# Mutations at the interface of a nanobody with tryptophan synthase

The starting design is a nanobody (VHH) modelled against a largely helical surface of tryptophan synthase from Paenibacillaceae. All structures and outcomes here are computational predictions without experimental confirmation. Residues are numbered sequentially along each chain, not by an antibody scheme.

Target: MMSSMRSPLNVEAYRAAQERGEALLVGYLVAGDPTIEESFEMIQASAQAGIDIIELGVPSPDPFIDGEVIKRAHKRALDAGASASEGLLDLWRRVRREVPRPIWAMGYKNELVDEGLYRRLVSEGLIDALVLPDSSLEEQIRIQREVGESGIDVIRFINSGMDDATIREICDGATIIYAQSYSGTTGDPMASVNGLSVLCDRIRPHLPEGLLVAGFGLRSPDRVGKAVQSGFDGAVVGSVLVSRCENREKDYLYRLVAEMKLETMGSSTRG

Starting design: EVQLVESGGGLVQAGGSLRLSCVASGIIIRLHLMAWYRQPPGNERDWVATIFDDLTKYADSVKGRFTVSRDNAKNTLYLQMNSLEPEDTATYYCWDQANNIWGQGTLVTVSS

Predicted complex (target, then binder):
Amino acid sequence: MMSSMRSPLNVEAYRAAQERGEALLVGYLVAGDPTIEESFEMIQASAQAGIDIIELGVPSPDPFIDGEVIKRAHKRALDAGASASEGLLDLWRRVRREVPRPIWAMGYKNELVDEGLYRRLVSEGLIDALVLPDSSLEEQIRIQREVGESGIDVIRFINSGMDDATIREICDGATIIYAQSYSGTTGDPMASVNGLSVLCDRIRPHLPEGLLVAGFGLRSPDRVGKAVQSGFDGAVVGSVLVSRCENREKDYLYRLVAEMKLETMGSSTRG
Amino acid sequence: EVQLVESGGGLVQAGGSLRLSCVASGIIIRLHLMAWYRQPPGNERDWVATIFDDLTKYADSVKGRFTVSRDNAKNTLYLQMNSLEPEDTATYYCWDQANNIWGQGTLVTVSS
């Protein structure tokens, strides 16, 4: 089989999930939110409850793409000292050492790329993938060439508004795709299983051995289940977990993740 | 150290019943998502049932015939298997999601 993913830990997580007949649950949390120590506890609890892959957010003073829940989390994390010049790397090293899950670094180009943090994370073996939502396809390809021999995957993005030619172009050479269903914010008329299935069916022929993950807007166990039933290899949950961190609700976070994990089980996406 | 030990497997005739046990040590199963899997001879491991707190979920092939449960005082996970069929023949494993730990398995053979 062609090993489309570059990270051995990403490959292992995917193969193990396929062997268990389940989809992957990717959990987004902001590193250092609400404090450095509480952040570690929330990350550890998330993994224990069922998160298969930790998408760990690098705090930014200007998280312009994120919604208000996540923007507040960035501020709390920075106020807690979770920056590259302070406590961020110590927290990240602890997570890598003590939480046995792949780590996907999610952040903005300014902090991850321009300030050089991604090179430090790569050189110390602290990440398995890069998620750069404000990057272009050209930038993603360039960075993938730079980090690929270090065993790091650079994630690409597809949304339901793209035409088939664009989808084919993005999938060519891709190892991991974040797919966004039609917008789930105000006025989303297409939060149905059919819309997710259509998007999955449009992408899958061009990504036969890569990881296809449903992203953005999955705020409940039911929505995770619908994404998995639509044929995605994994589902990403974010703002709903970050809200639990904001309110310091570790027990509720644990139960919510476990409920979401239950929705990933008994699903086979292998065609 | 987390350990899971399955027991209760054996030979049973079609239509019969069997109850499997999985005794856990090193964890408190009440707080964990736990599952049963099975591996038929020469085949891949298949998911059977999951339990977390008050929630259960079953594979379609076993719904209505199998029941997963636990005894928190004994720190033991159970799988009650009724109306057994030859296709249920497999080695049955319990799994602790949090630690990704498997038991050694217990063999169930269903004769026609």

The binder's CDR2 lies along the target helix running from Tyr254 to Glu263, making both nonpolar and charged contacts. CDR1 meets the same helix, and CDR3 extends to target Gln48 and Arg101. Binder Tyr37, Trp95 and Trp102 gather around target Arg20.

## H32T

Binder His32, in CDR1, grazes target Tyr254. Introduced into the binder, H32T compromises the predicted affinity. Threonine makes the same marginal contact, so the contacts do not explain the loss.

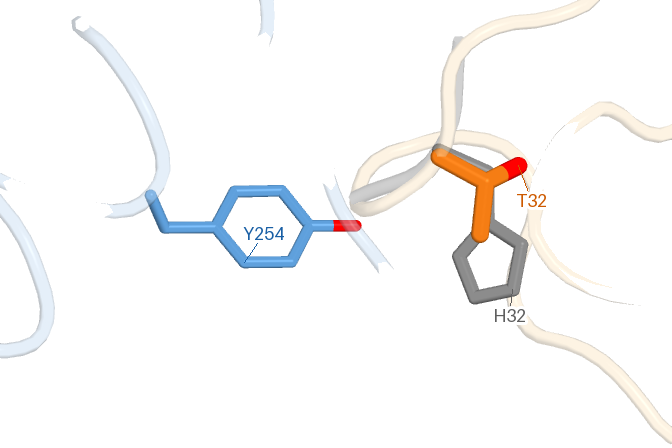
H32T beside target Tyr254, with the old side chain gray, the new one orange and target residues blue. Throughout, dashed lines are the polar contacts of just the one model drawn; only those that persist from model to model count as bonds in the text.

## D53S and D54H

Consider D53S with D54H, which replace the CDR2 aspartates that form salt bridges with target Arg255. Relative to the running best, predicted affinity is greatly lowered. The mutant cannot be placed reliably. Lost charge pairing may contribute, as may a poor fit of either new residue.

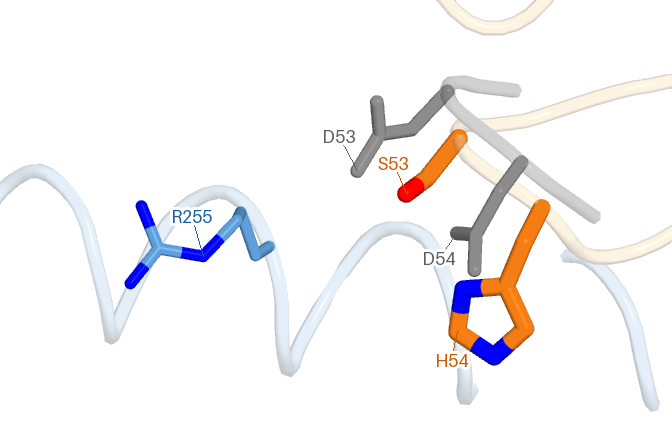
D53S and D54H with target Arg255.

## T50M and W95M

Binder Thr50 (CDR2) rests against target Leu262 and Met265, and binder Trp95 (CDR3) against target Arg20 and Met265. The modelled affinity of the T50M/W95M mutant comes out far behind the running best. No dependable pose emerges. Flexible methionines may substitute poorly for a compact threonine or a broad indole ring.

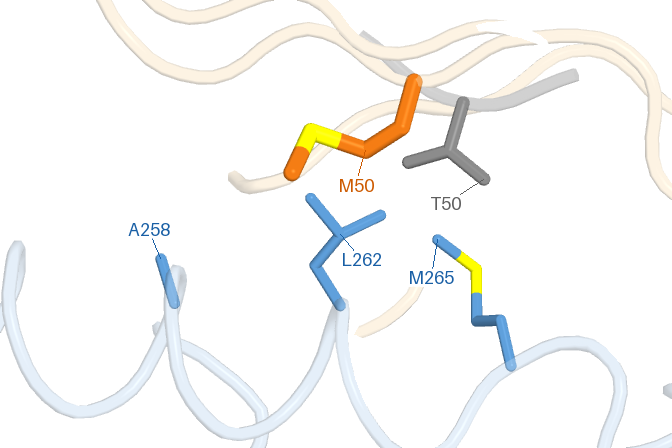
T50M with target Ala258, Leu262 and Met265.

## L31N and D54Q

Binder Leu31 (CDR1) hydrogen-bonds through its backbone to target Tyr254, while binder Asp54 pairs with target Arg255. Together, L31N and D54Q increase the predicted affinity, and both are carried forward.

Asn31 only brushes Tyr254, and Gln54 has no stable partner. Elsewhere, binder Leu33, Phe52 and Lys57 gain contacts with target Leu262, Glu259 and the Glu263 backbone, respectively, while binder Ala98 loses its contacts. The benefit may come from this resettling along the helix, and neither mutation can be credited alone.

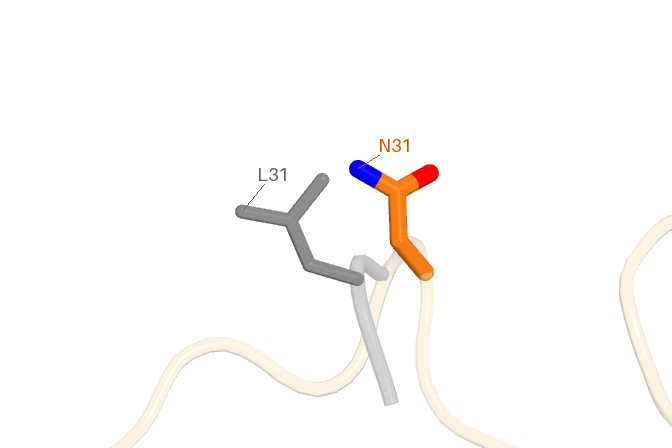
L31N, with no target residue near enough to be drawn.

## N100Q

Binder Asn100, in CDR3, lightly touches target Arg20. Introducing N100Q improves the computed affinity, and this mutant becomes the running best. Gln100 hydrogen-bonds to target Arg101, probably because the extra methylene lengthens the amide's reach. Other gains include binder Leu33 against target Ala258 and binder Gln97 against target Gly50.

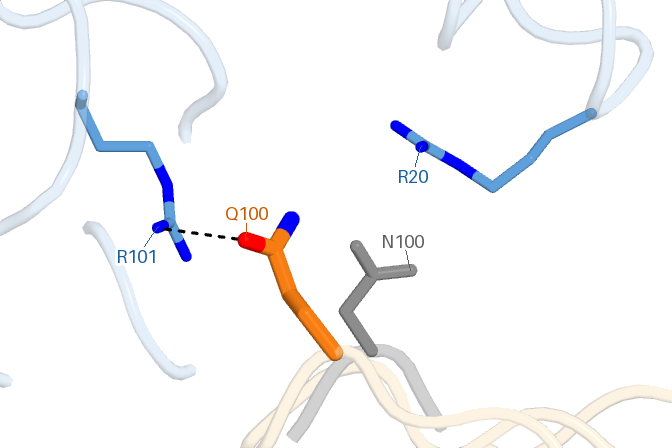
N100Q with target Arg20 and Arg101.

## A98F

Consider A98F, at a CDR3 alanine that again lies against target Gln48 in the running best. Predicted affinity is sharply lowered. The mutant has no reliable pose, which suggests that the binder, seated as it is, leaves too little room for a phenyl ring here.

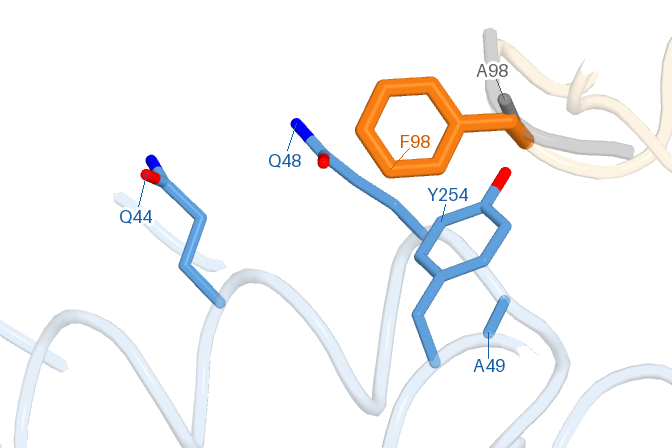
A98F laid onto the earlier design's pose, with target Gln44, Gln48, Ala49 and Tyr254.

## T50Y and W95I

Binder Thr50 contacts target Leu262 and Met265, and binder Trp95 now contacts target Arg20. Set against the running best, the T50Y/W95I mutant falls far behind in expected affinity. Its placement is uncertain. Tyrosine may crowd the helix, or isoleucine may lack the flat face that suits an arginine.

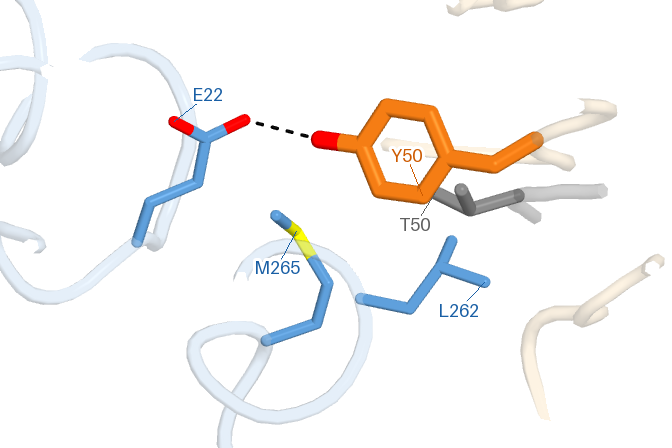
T50Y with target Glu22, Leu262 and Met265.

## N31M and K57M

Binder Asn31 skims target Tyr254. Binder Lys57 (CDR2) lies across target Leu262 and Met265 and hydrogen-bonds to the backbone of Glu263 and Met265. The N31M/K57M change decreases predicted affinity.

Met31 regains the backbone bond to Tyr254, but Met57 keeps only the Leu262 contact. Its side chain cannot donate hydrogen bonds to the carbonyls at the helix end, a plausible cause of the loss.

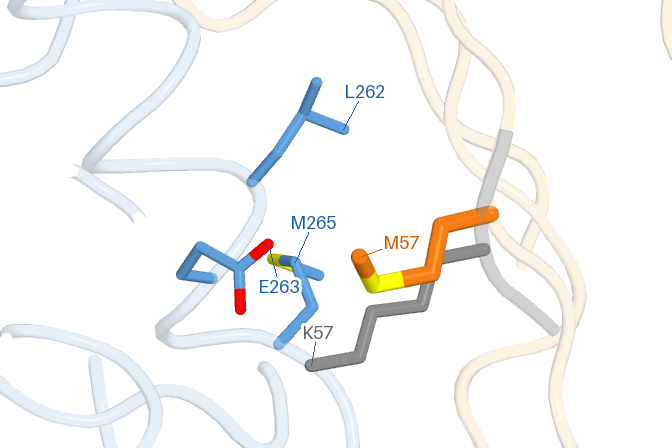
K57M with target Leu262, Glu263 and Met265.

## F52Y

Binder Phe52, in CDR2, sits on target Arg255, Ala258 and Glu259. With F52Y introduced, predicted affinity is roughly conserved, and the running best keeps phenylalanine.

Tyr52 contacts target Ala49, Tyr254 and Ala258, and binder His32 and Leu33 engage the target around Gln48. Meanwhile, binder Tyr37, Lys57 and Gln100 lose hydrogen bonds to target Arg20, Met265 and Arg101, respectively. The gains and losses appear to cancel.

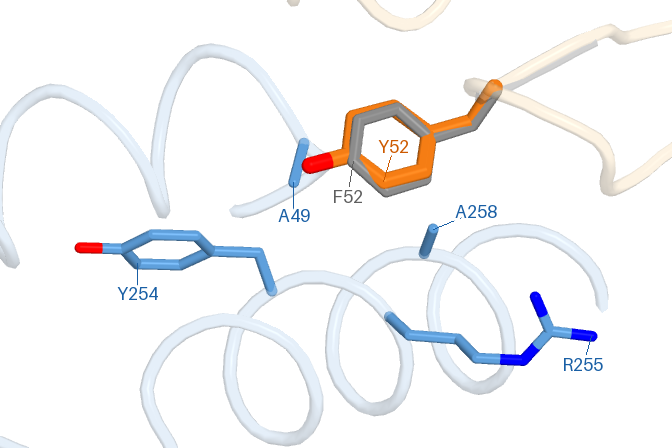
F52Y, with the old binder laid onto the new pose beside target Ala49, Tyr254, Arg255 and Ala258.

## L55W

Consider L55W, at a CDR2 leucine nestled against target Glu259 and Leu262. Relative to the running best, modelled affinity is much lower. Despite its size, tryptophan hardly contacts either residue, so the rigid ring probably fits this surface less closely than leucine does.

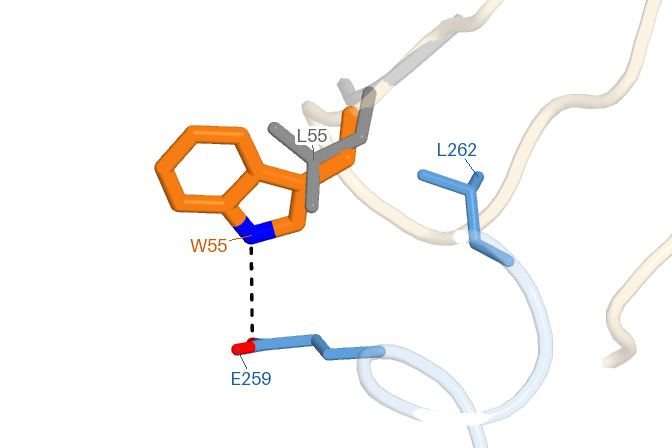
L55W with target Glu259 and Leu262.

## T50E and W95F

Binder Thr50 faces target Leu262 and Met265, while binder Trp95 adjoins target Arg20. The predicted affinity of the T50E/W95F mutant comes out far behind, and no trustworthy pose is found. Placing a charge against nonpolar side chains is probably costly, although the smaller ring at position 95 could also be responsible.

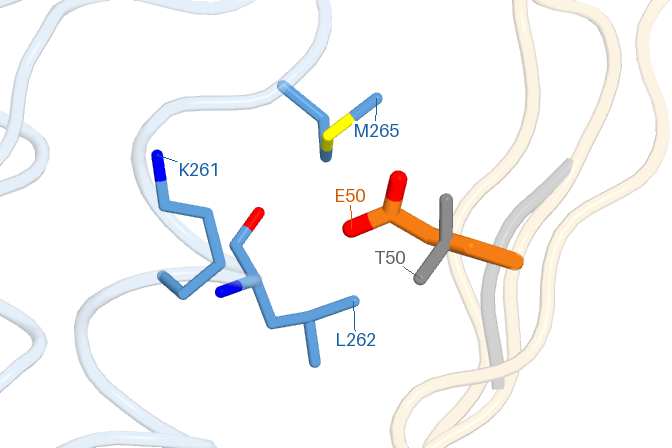
T50E laid onto the earlier design's pose, with target Lys261, Leu262 and Met265.

## N31M and L55Y

Binder Asn31 makes glancing contact with target Tyr254, and binder Leu55 meets target Glu259 and Leu262. Combined, N31M and L55Y decrease the computed affinity. Met31 reaches target Arg255, while Tyr55 keeps Glu259 but loses Leu262. As with tryptophan, an aromatic ring at position 55 seems to sacrifice close leucine-to-leucine packing.

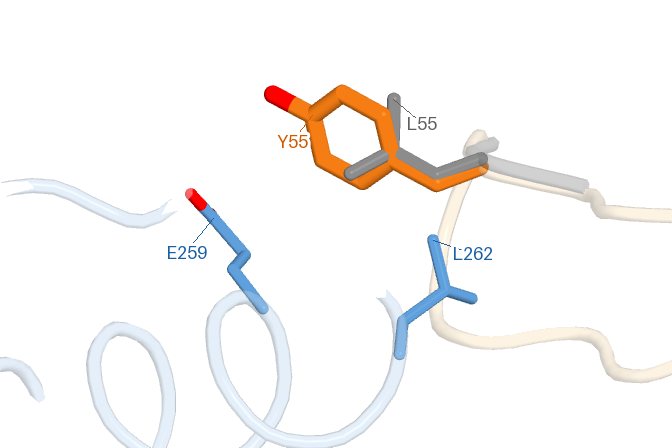
L55Y with target Glu259 and Leu262.

## F52I and L55A

Binder Phe52 and Leu55 together cover the target helix from Arg255 to Leu262. Introduced as a pair, F52I and L55A severely compromise predicted affinity. The mutant finds no well-defined position, plausibly because the smaller side chains offer too little nonpolar surface.

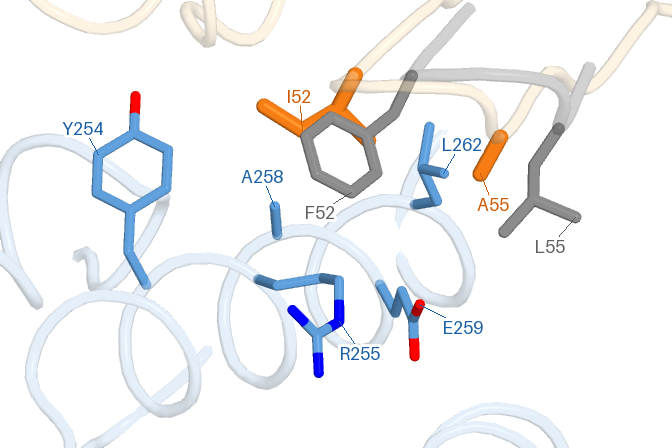
F52I and L55A with target Tyr254, Arg255, Ala258, Glu259 and Leu262.

## I29S and H32Y

Consider I29S with H32Y in CDR1, where binder Ile29 has no persistent target contact and His32 grazes target Tyr254. Expected affinity is lowered. Ser29 likewise lacks a partner and Tyr32 remains marginal, leaving the decline unexplained by contacts.

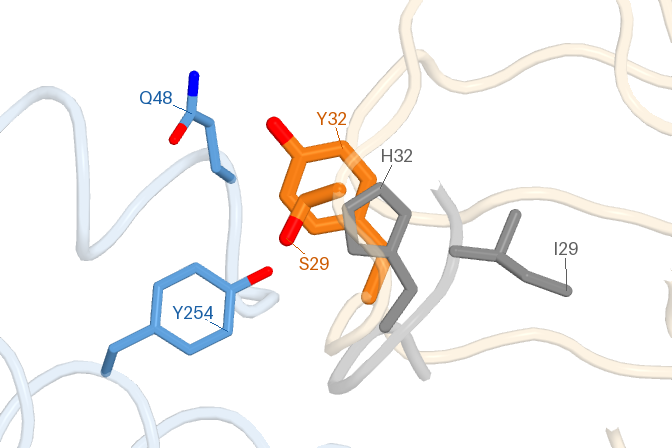
I29S and H32Y with target Gln48 and Tyr254.

## F52E

F52E replaces the binder ring that covers target Arg255, Ala258 and Glu259. This mutant trails the running best by a wide margin in predicted affinity and cannot be placed with confidence. Glutamate could in principle pair with Arg255, but it gives up aromatic packing and may be repelled by Glu259.

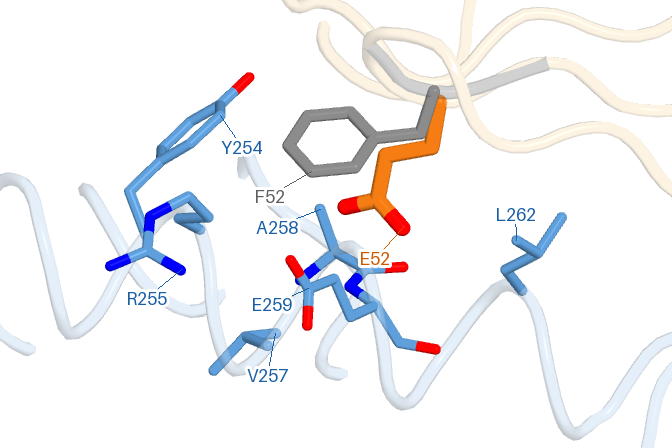
F52E laid onto the earlier design's pose, with target residues including Tyr254, Arg255, Ala258 and Glu259.

## F52K

F52K puts a positive charge in place of the same ring, over target Arg255, Ala258 and Glu259. The change greatly decreases modelled affinity, again without a reliable pose. Since both charges fare badly, the site probably favors an uncharged ring over the small Ala258.

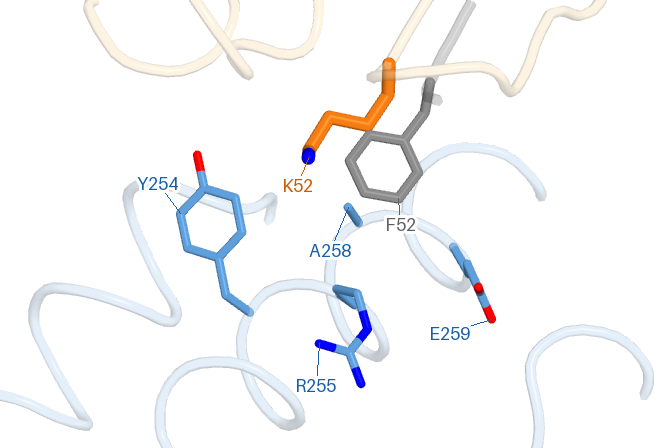
F52K with target Tyr254, Arg255, Ala258 and Glu259.

## F52Y and A98F

Binder Phe52 lies on target Arg255, Ala258 and Glu259, and binder Ala98 on target Gln48. Introduced together, F52Y and A98F improve the predicted affinity, and both are kept.

The pose shifts. Tyr52 meets target Ala49, Tyr254 and Ala258, while Phe98 settles against target Ala47, Gln48, Val99 and Pro100. Binder His32 contacts target Gln48, and binder Leu33 forms a backbone-to-backbone hydrogen bond with it. Binder Tyr37 loses its bond to the target's Arg20 backbone, and binder Trp47 and Lys57 release target Met265.

On this same background, F52Y alone is about neutral and A98F alone is strongly unfavorable. Tyr52 makes the same contacts with or without Phe98, so it probably reseats the binder in a way that gives the phenyl ring a nonpolar patch to occupy.

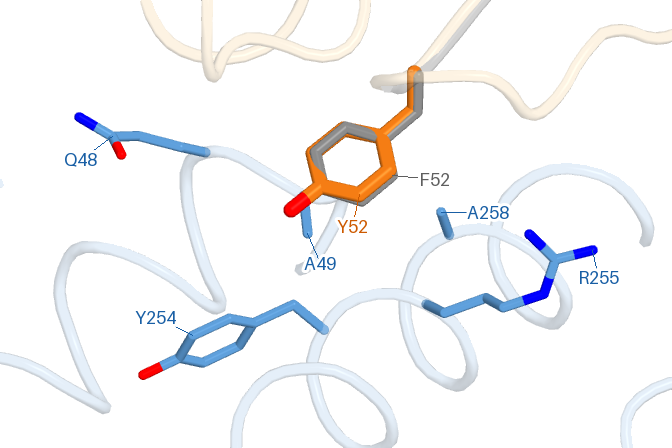
F52Y, with the old binder laid onto the new pose beside target Gln48, Ala49, Tyr254, Arg255 and Ala258.

## L31N, F52Y, D54Q, A98F and N100Q combined

The best design overall carries these five mutations. Its interface is confidently modelled, and its predicted affinity is far above that of the start.

Final design: EVQLVESGGGLVQAGGSLRLSCVASGIIIRNHLMAWYRQPPGNERDWVATIYDQLTKYADSVKGRFTVSRDNAKNTLYLQMNSLEPEDTATYYCWDQFNQIWGQGTLVTVSS

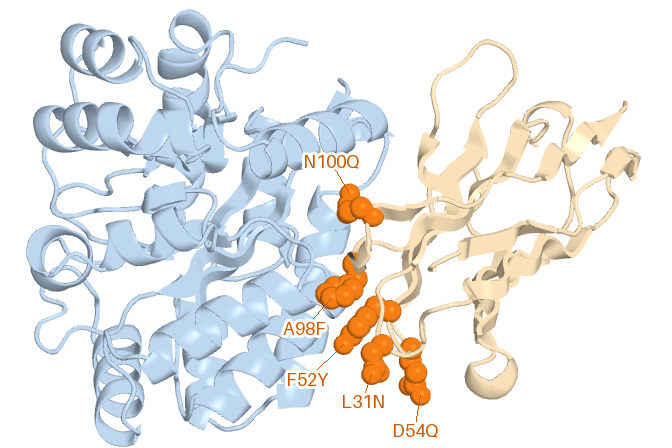
The final complex, with the target pale blue, the binder pale orange and side chains that differ from the start as orange spheres.

The predictions favor a binder that covers the target helix around Ala258 and Leu262 with closely fitting, uncharged side chains: an aromatic ring at binder position 52, leucine at 55 and a compact threonine at 50. Binder Lys57 secures the helix end, forming a salt bridge with target Glu263 in the final pose. Binder Tyr37, Trp95 and Trp102 supply aromatic surfaces for target Arg20, although Thr50 and Trp95 are only ever mutated together and their separate importance is unresolved.

In CDR3, the predictions favor glutamine at 100, within reach of target Arg20 and Arg101, and phenylalanine at 98 when tyrosine occupies 52. The starting salt bridge from binder position 54 appears dispensable. The changes to avoid are a charge at 52, a bulky ring at 55, shrinking 52 and 55 together, replacing Thr50 and Trp95 together, and probably removing the hydrogen-bond donor at 57.